The target is the chemotaxis protein CheW from Porticoccaceae.

Target sequence: MSVRSSSAFQTLVALDEYCRQGGARLPAQKEAIPTVSVICFVLDNTRYAVPFADVVELLEPPPCTRLPRVQDWVRGVANVRGRLLPIIDLAAYCGSSLTSAPKQQRVLVLDKHGIFVGLLVDEIVGMRHFPVDTFVEDAGTEKILSPYLEGGFRDGNRVWGLFRFAQLAGDMRFMNVTA

Starting binder sequence: MESEAERILRYFLSQIERILETSPPEEIVKKVKEKARLAFILMPFESEEERERLRRFFERFAERVEEAVERRRQ

This is the structural model for those sequences.
Amino acid sequence: MSVRSSSAFQTLVALDEYCRQGGARLPAQKEAIPTVSVICFVLDNTRYAVPFADVVELLEPPPCTRLPRVQDWVRGVANVRGRLLPIIDLAAYCGSSLTSAPKQQRVLVLDKHGIFVGLLVDEIVGMRHFPVDTFVEDAGTEKILSPYLEGGFRDGNRVWGLFRFAQLAGDMRFMNVTA
Amino acid sequence: MESEAERILRYFLSQIERILETSPPEEIVKKVKEKARLAFILMPFESEEERERLRRFFERFAERVEEAVERRRQ
Repeated sequence: MSVRSSSAFQTLVALDEYCRQGGARLPAQKEAIPTVSVICFVLDNTRYAVPFADVVELLEPPPCTRLPRVQDWVRGVANVRGRLLPIIDLAAYCGSSLTSAPKQQRVLVLDKHGIFVGLLVDEIVGMRHFPVDTFVEDAGTEKILSPYLEGGFRDGNRVWGLFRFAQLAGDMRFMNVTA
Repeated sequence: MESEAERILRYFLSQIERILETSPPEEIVKKVKEKARLAFILMPFESEEERERLRRFFERFAERVEEAVERRRQ
């Protein structure tokens, strides 16, 4: 989907026009609280949510070919339906280790910002829909993905840190895979 | 049918309308900026270019609100 045909962009243009014309009167009805669709996952015992739209697919860890002269956190490359997918040990990238049994581990496949990558994580909990009023600015201080978070969603006594793949993709350490 | 992004934006605009109707003038600009920022954070984006366009949109919107509040003081 191109940026110009994006539903979100078209909505903003329509609402800018509405505001410009002095239409301060929205429908008088109370709006239902909308939700944000995410994939919830666990990495090194901490909780994260990634926007559903960022995730192309969820995989069991595929067999991958090790690469010479790459950083330790690059697990290898897998062939996924004809495309080469680098598999990244995300905990190792953050200076930690995966804590789950290998059979529980999963790969988040992302294809955004010019980067096609599989992020190996401890567990994918599932798709969740968080009401926007559960958003909190502070995702917590014990999260290893903290440099790549933009707040989080409160879920009872827990907070799922909102993981921004764009932040990771813009980090020079992540982009510099050669050892 | 209304997308997730449209629902999120509609919700925050209704919140902004309520702020404009009920808040003291000295609080309006701050509260509107807070709601606009939340809308920006929570809306799904396809690309960084789209995200940047939306950032500029919310900045312009906040400026219009600020100008309107200043005119009421003069």

All structures and binding outcomes described here come from computation, not from measurement.

## Candidate 1: L9F+Y11R

In the binder's first helix, Leu9 rests against target Thr11 and Leu12, while Tyr11 covers target Ile33, Pro34 and Val132. The candidate is expected to be a much weaker binder than the starting design, which remains the parent sequence. No reliable bound structure emerges. Putting a charge against those nonpolar residues is a plausible cause, though the bulkier Phe9 could contribute.

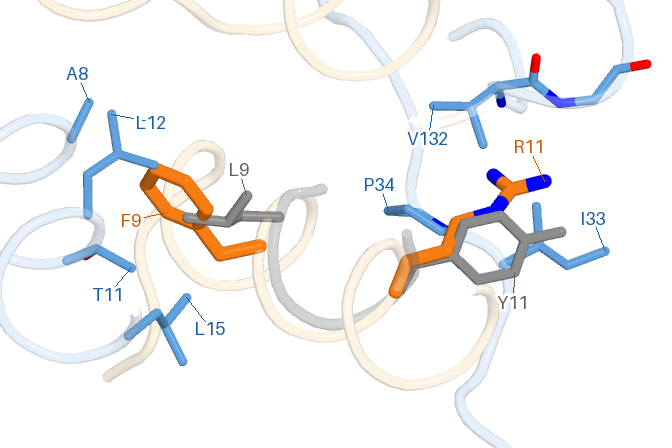
Y11R and L9F laid onto the parent's pose near target Thr11, Leu12, Ile33, Pro34 and Val132, with old side chains gray, new ones orange and target residues blue. Here and below, any dashes link polar atoms that lie close in one sampled model; the discussion ignores those that don't recur across predictions.

## Candidate 2: R51Q+F58L

Arg51, in the binder's third helix, forms a salt bridge with target Glu150 but also sits near the positive Arg164. Phe58 only grazes target Leu12. Predicted affinity is essentially unchanged, and the parent stays. Neither new residue holds a lasting contact, while binder Glu48 gains a hydrogen bond to target His113. Losing the salt bridge may be offset by relieving the repulsion.

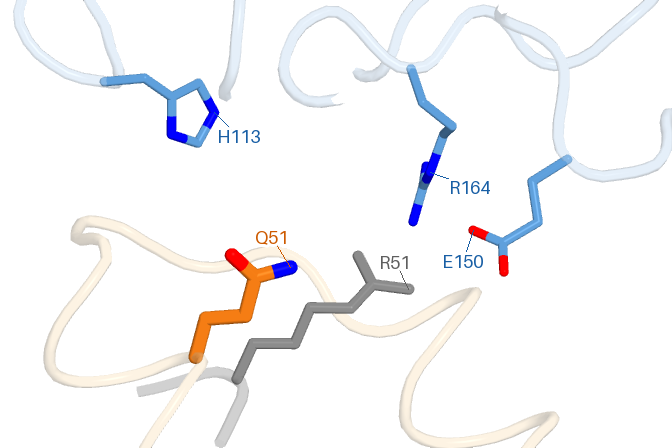
R51Q with target His113, Glu150 and Arg164.

## Candidate 3: I8N+E46Y

Binder Ile8, in helix 1, leans on target Pro34, and the loop residue Glu46 brushes target Met1 and Lys112. This pair underperforms badly in silico and is dropped. The model cannot place the binder with confidence. I8N is a reasonable suspect, since asparagine offers less nonpolar surface to the proline ring and favors helices less.

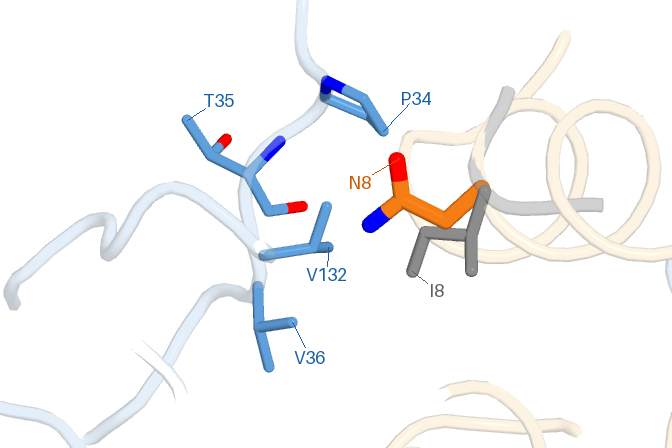
I8N laid onto the parent's pose beside target Pro34, Thr35, Val36 and Val132.

## Candidate 4: R7I+L13W+L42M

In helix 1, Arg7 skims target Pro34 and Leu13 contacts target Leu15. Leu42, in helix 2, nestles among target Val36, Val132, Phe135 and Phe153. The result is a far poorer predicted binder, so the parent is kept. With no trustworthy pose, the cause is uncertain: tryptophan may be too large, or flexible methionine may fit the hydrophobic cluster less well than leucine.

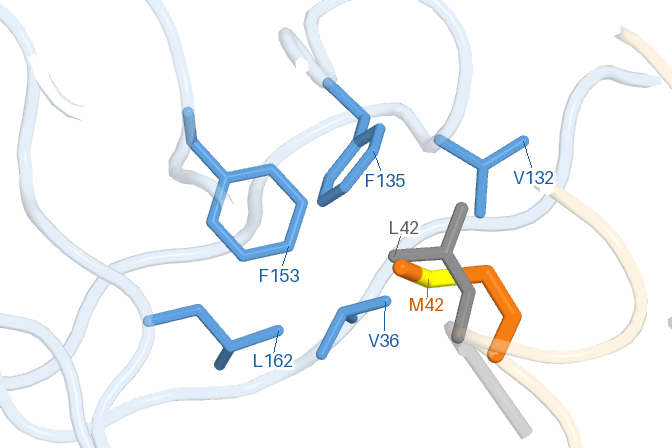
L42M among target Val36, Val132, Phe135, Phe153 and Leu162.

## Candidate 5: E4N+E6Y

Near the binder's N terminus, Glu4 touches target Val36 and hydrogen-bonds to Ser37, including its backbone. Glu6 hydrogen-bonds to target Ser7. The candidate performs about like the parent in silico and is not adopted. The pose shifts, with Asn4 bonding to the backbone of target Thr35 and Tyr6 just reaching Thr11. Binder Ile8 gains target Val132, while Ile41 loses Glu150. These exchanges may roughly cancel.

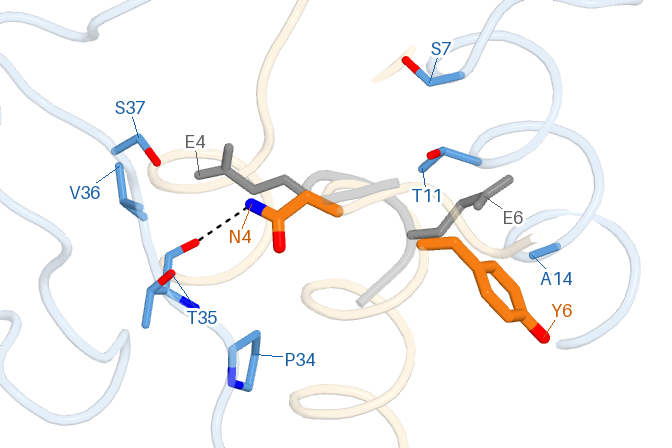
E4N and E6Y near target Ser7, Thr11, Thr35, Val36 and Ser37.

## Candidate 6: L38V+R51K

Binder Leu38, in helix 2, lies against target Phe135, and Arg51 pairs with target Glu150. Affinity is expected to stay about level, leaving the parent in place. Val38 still reaches Phe135, so a smaller aliphatic group seems adequate. Lys51 finds no stable partner, again suggesting the salt bridge is dispensable. Binder Glu4 and Phe45 also lose contacts, at little apparent net cost.

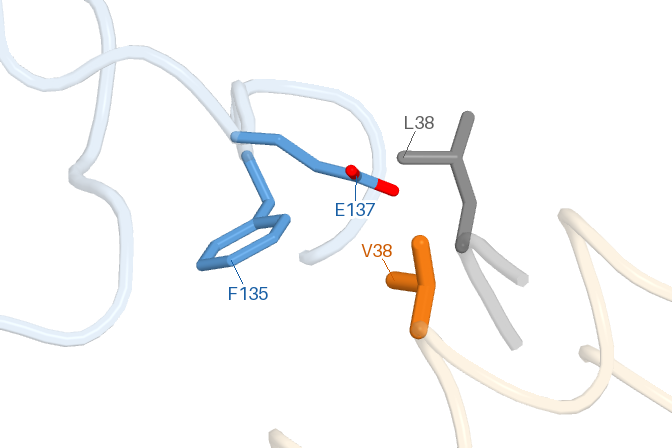
L38V beside target Phe135 and Glu137.

## Candidate 7: F12L+L13E+E34D

The helix 1 neighbors Phe12 and Leu13 contact target Val132 and Leu15, respectively. Glu34, in helix 2, has no consistent partner. Together the mutations are expected to reduce affinity sharply, and they are discarded. No credible complex is predicted. A carboxylate would suit the greasy Leu15 poorly, and shrinking Phe12 could leave a gap, but these effects cannot be separated.

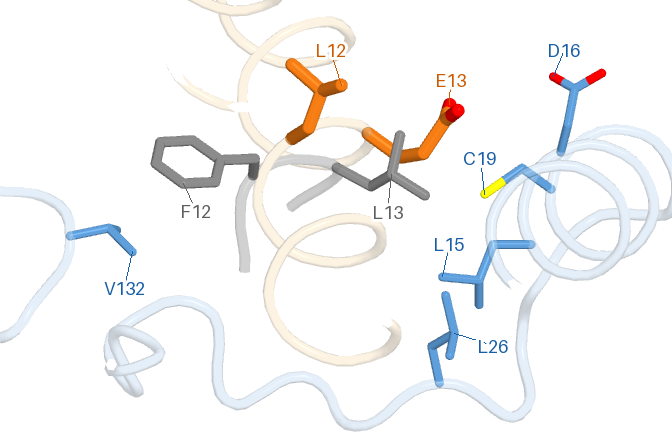
L13E and F12L near target Leu15, Asp16, Cys19, Leu26 and Val132.

## Candidate 8: S47M+F58Y

Binder Ser47, in the loop before helix 3, makes no regular target contact, and Phe58 has only its glancing one with target Leu12. This candidate is a poorer predicted binder and is set aside. Neither replacement engages the target consistently, so the contacts do not explain the decline. Since leucine was tolerated at 58, the added hydroxyl might disturb the binder's own packing, or Met47 might alter the loop.

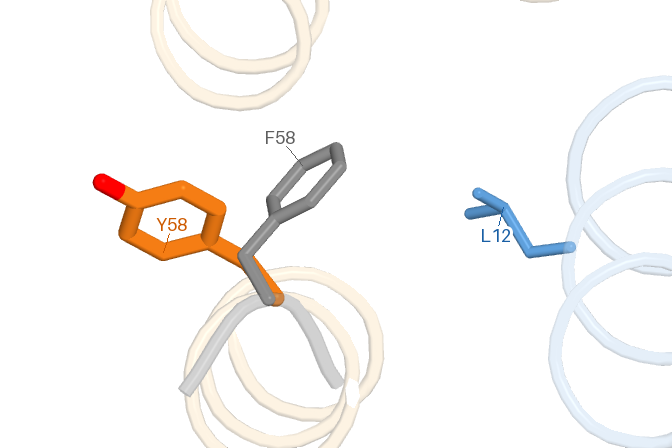
F58Y next to target Leu12.

## Candidate 9: L9F+F45M+E46M

Binder Leu9 contacts target Thr11 and Leu12. In the loop, the backbone of Phe45 hydrogen-bonds to target Lys112, and Glu46 lightly touches Met1 and Lys112. The combination underperforms in silico, so the parent stands.

Phe9 now meets target Leu12 and Leu15, Met45 turns to Ala53, and Met46 skims Ala8. Binder Arg10 loses target Glu31. Any of these rearrangements could be responsible. Because Phe9 permits a bound pose here, Y11R looks the likelier source of trouble in candidate 1.

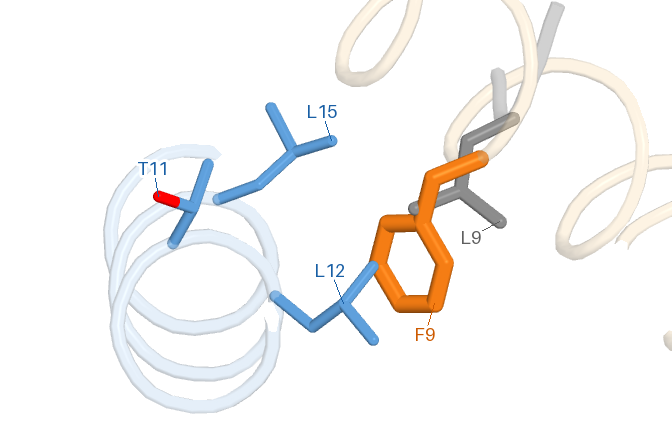
L9F against target Thr11, Leu12 and Leu15.

## Candidate 10: A5T+I41Y

Ala5, in helix 1, is at the edge of contact with target Ala8. Ile41, in helix 2, touches target Phe135 and Glu150, and its backbone hydrogen-bonds to Arg164. The variant is expected to be a weaker binder and is not kept.

Tyr41 preserves those interactions and adds target Glu137, and binder Glu4, Ile8 and Leu13 gain contacts too. However, Thr5 has no steady partner and Phe45 loses its bond to target Lys112. The extra contacts do not translate into a predicted benefit, perhaps because the ring fits awkwardly or threonine weakens the helix.

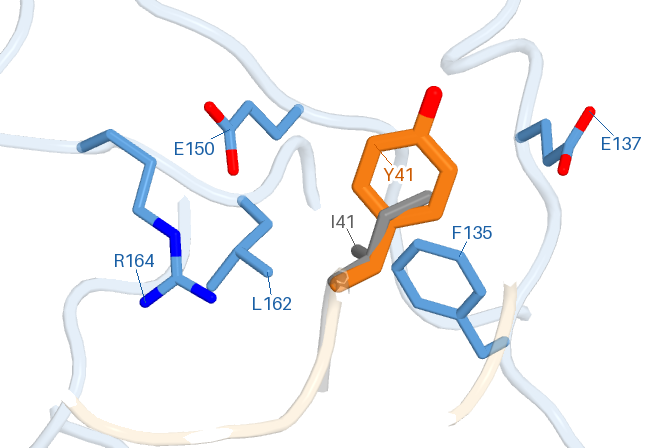
I41Y with target Phe135, Glu137, Glu150 and Arg164.

## Candidate 11: I41F+L42A

Binder Ile41 sits against target Phe135 and Glu150, and Leu42 occupies the cluster of Val36, Val132, Phe135 and Phe153. Predicted affinity falls steeply, and the parent is retained. The binder has no dependable placement. Alanine probably leaves the cluster unfilled, and a ring at 41 may add strain, consistent with candidate 10.

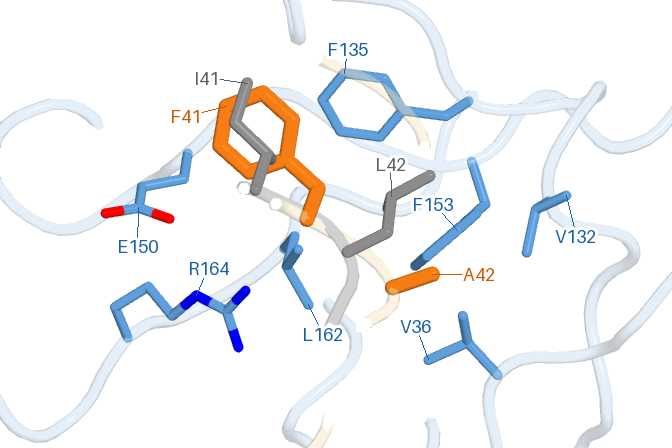
I41F and L42A among target Val36, Val132, Phe135, Glu150, Phe153 and Arg164.

## Candidate 12: F45Y

The binder's loop residue Phe45 interacts through a backbone hydrogen bond to target Lys112. Adding a hydroxyl to its ring gives a better predicted binder, which becomes the parent sequence.

Tyr45 only brushes target Lys112, Arg164 and Ala166. Binder Glu48 now rests against target His113, while Glu4 and Ile41 lose some contacts. The gain belongs to this single mutation, yet the contacts offer no clear explanation. Tyrosine may suit a partly exposed, polar spot while keeping the ring that Met45 lacked.

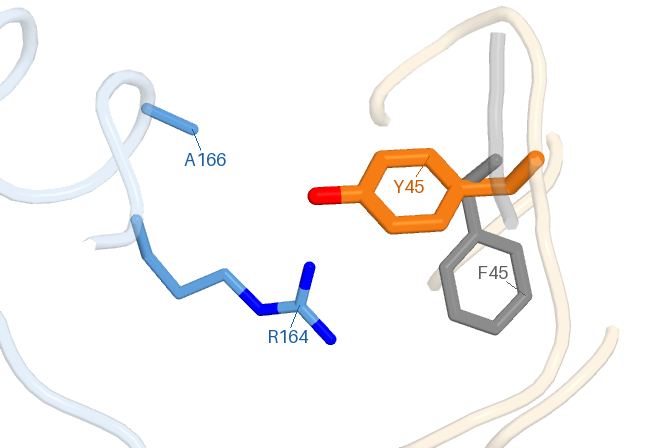
F45Y near target Arg164 and Ala166.

## Candidate 13: E48D+F57D+A68F

All three positions lie in helix 3. In the current parent, Glu48 touches target His113, Phe57 contacts target Leu12 and Asp16, and Ala68 has no steady partner. The candidate outperforms the parent in silico, and all three mutations carry forward.

The pose shifts. Asp48 hydrogen-bonds to His113, Asp57 forms a salt bridge with target Arg4 and touches Phe9, and Phe68 reaches target Tyr18, Cys19 and Gly22. Binder Glu4 recovers its contacts with target Val36 and Ser37, while Arg51 loses its salt bridge. Charge pairing and added aromatic surface are both plausible contributors, but no mutation can be credited alone.

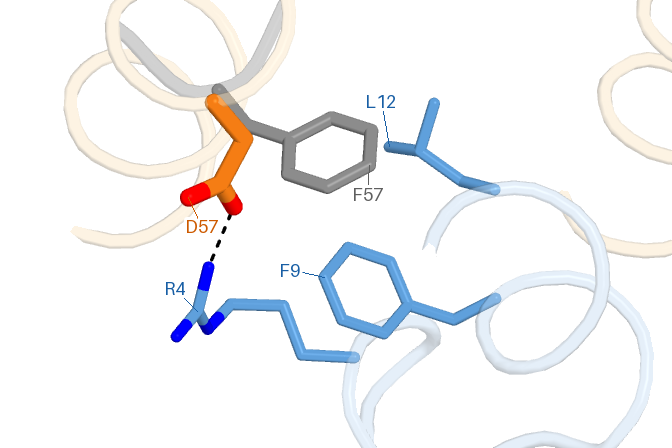
F57D with target Arg4, Phe9 and Leu12, the old binder laid onto the new pose.

## Candidate 14: E17A+F68Y

Binder Glu17, in helix 1, lies against target Leu15 and Leu26, and Phe68 covers target Tyr18, Cys19 and Gly22. The pair is expected to enhance affinity, making this the new parent sequence.

Tyr68 stays against Tyr18 and Cys19 and adds a hydrogen bond to Tyr18. Ala17 makes only faint contact with the leucines, and binder Glu46 settles against target Met1. The benefit could come from the new hydrogen bond, from removing a charge beside nonpolar residues, or from both.

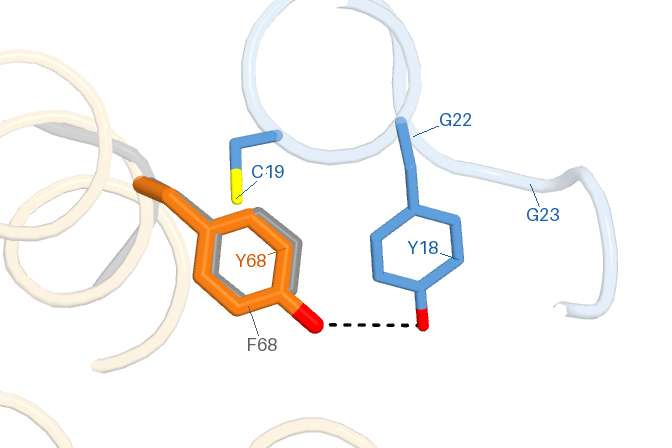
F68Y with target Tyr18, Cys19, Gly22 and Gly23.

## Candidate 15: D48E+Y68A

Binder Asp48 hydrogen-bonds to target His113, while Tyr68 bonds to target Tyr18 and lies against it and Cys19. Restoring the starting residues at both positions is expected to reduce affinity, so the parent is unchanged.

Glu48 keeps the His113 interactions, whereas Ala68 hardly reaches Cys19. Binder Tyr11, Glu46 and Arg64 also lose contacts. The missing ring is the likelier cause, although it is not tested alone.

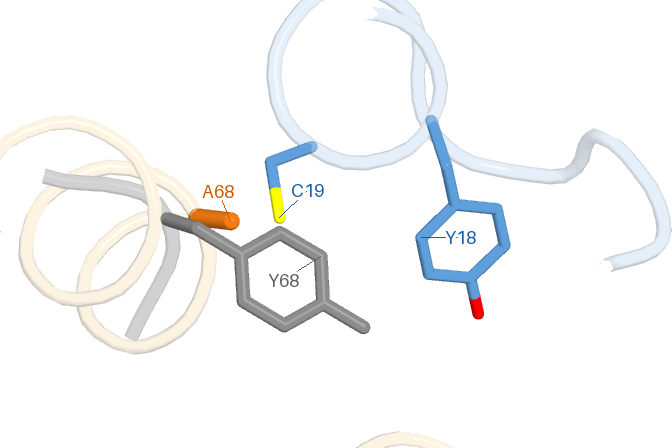
Y68A beside target Tyr18 and Cys19.

## Candidate 16: S14G

Binder Ser14, in helix 1, makes marginal contact with target Gln29 and Glu31. The mutant is a comparable predicted binder and does not replace the parent. Gly14 just grazes Gln29, suggesting that the serine side chain contributes little.

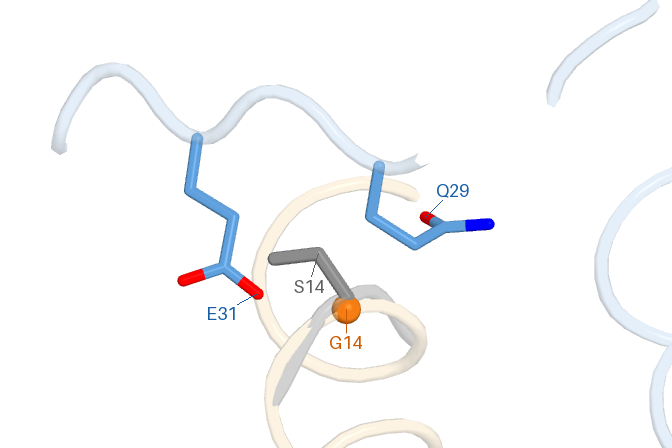
S14G near target Gln29 and Glu31.

## The final design and what the target favors

The best design overall is candidate 14, which differs from the start by E17A+F45Y+E48D+F57D+A68Y. It is expected to be a much stronger binder than the starting design, and its interface is modelled with confidence.

Final binder sequence: MESEAERILRYFLSQIARILETSPPEEIVKKVKEKARLAFILMPYESDEERERLRRDFERFAERVEEYVERRRQ

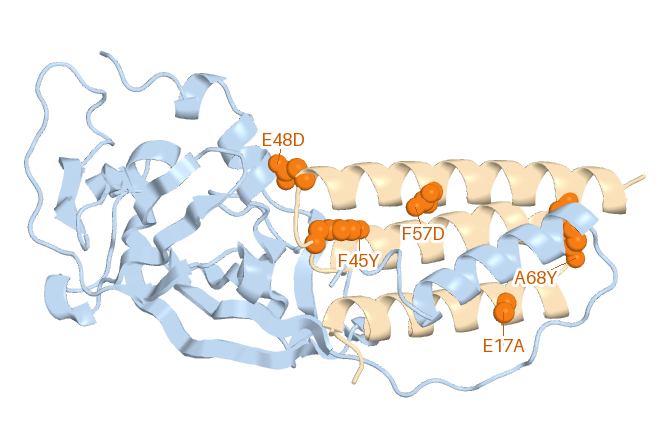
The whole final complex, with the target pale blue, the binder pale orange and side chains that differ from the start as orange spheres.

The predictions favor preserving the hydrophobic center. Binder Leu42 fits among target Val36, Val132, Phe135 and Phe153, flanked by aliphatic residues at 38 and 41. Ile8, Tyr11 and Phe12 cover the patch around target Pro34 and Val132, while Leu9, Leu13 and Phe61 meet the target's N-terminal helix.

Around that center, the models favor tyrosine at binder position 45 and an aromatic ring at 68, preferably one that can hydrogen-bond to target Tyr18. The favored design also has acidic residues at 48 and 57, facing target His113 and Arg4, and a small uncharged residue at 17, though these were never tested singly. Binder Arg37 and Arg64 retain salt bridges to target Glu137 and Asp16. Positions 4, 6, 14 and 51 appear more forgiving.

The predictions argue against polar or charged replacements at 8, 11 and 13, extra bulk at 13 or 41, and replacing Leu42 or stripping the ring from 68. Each of these warnings rests on combined mutations, so the individual blame remains an inference.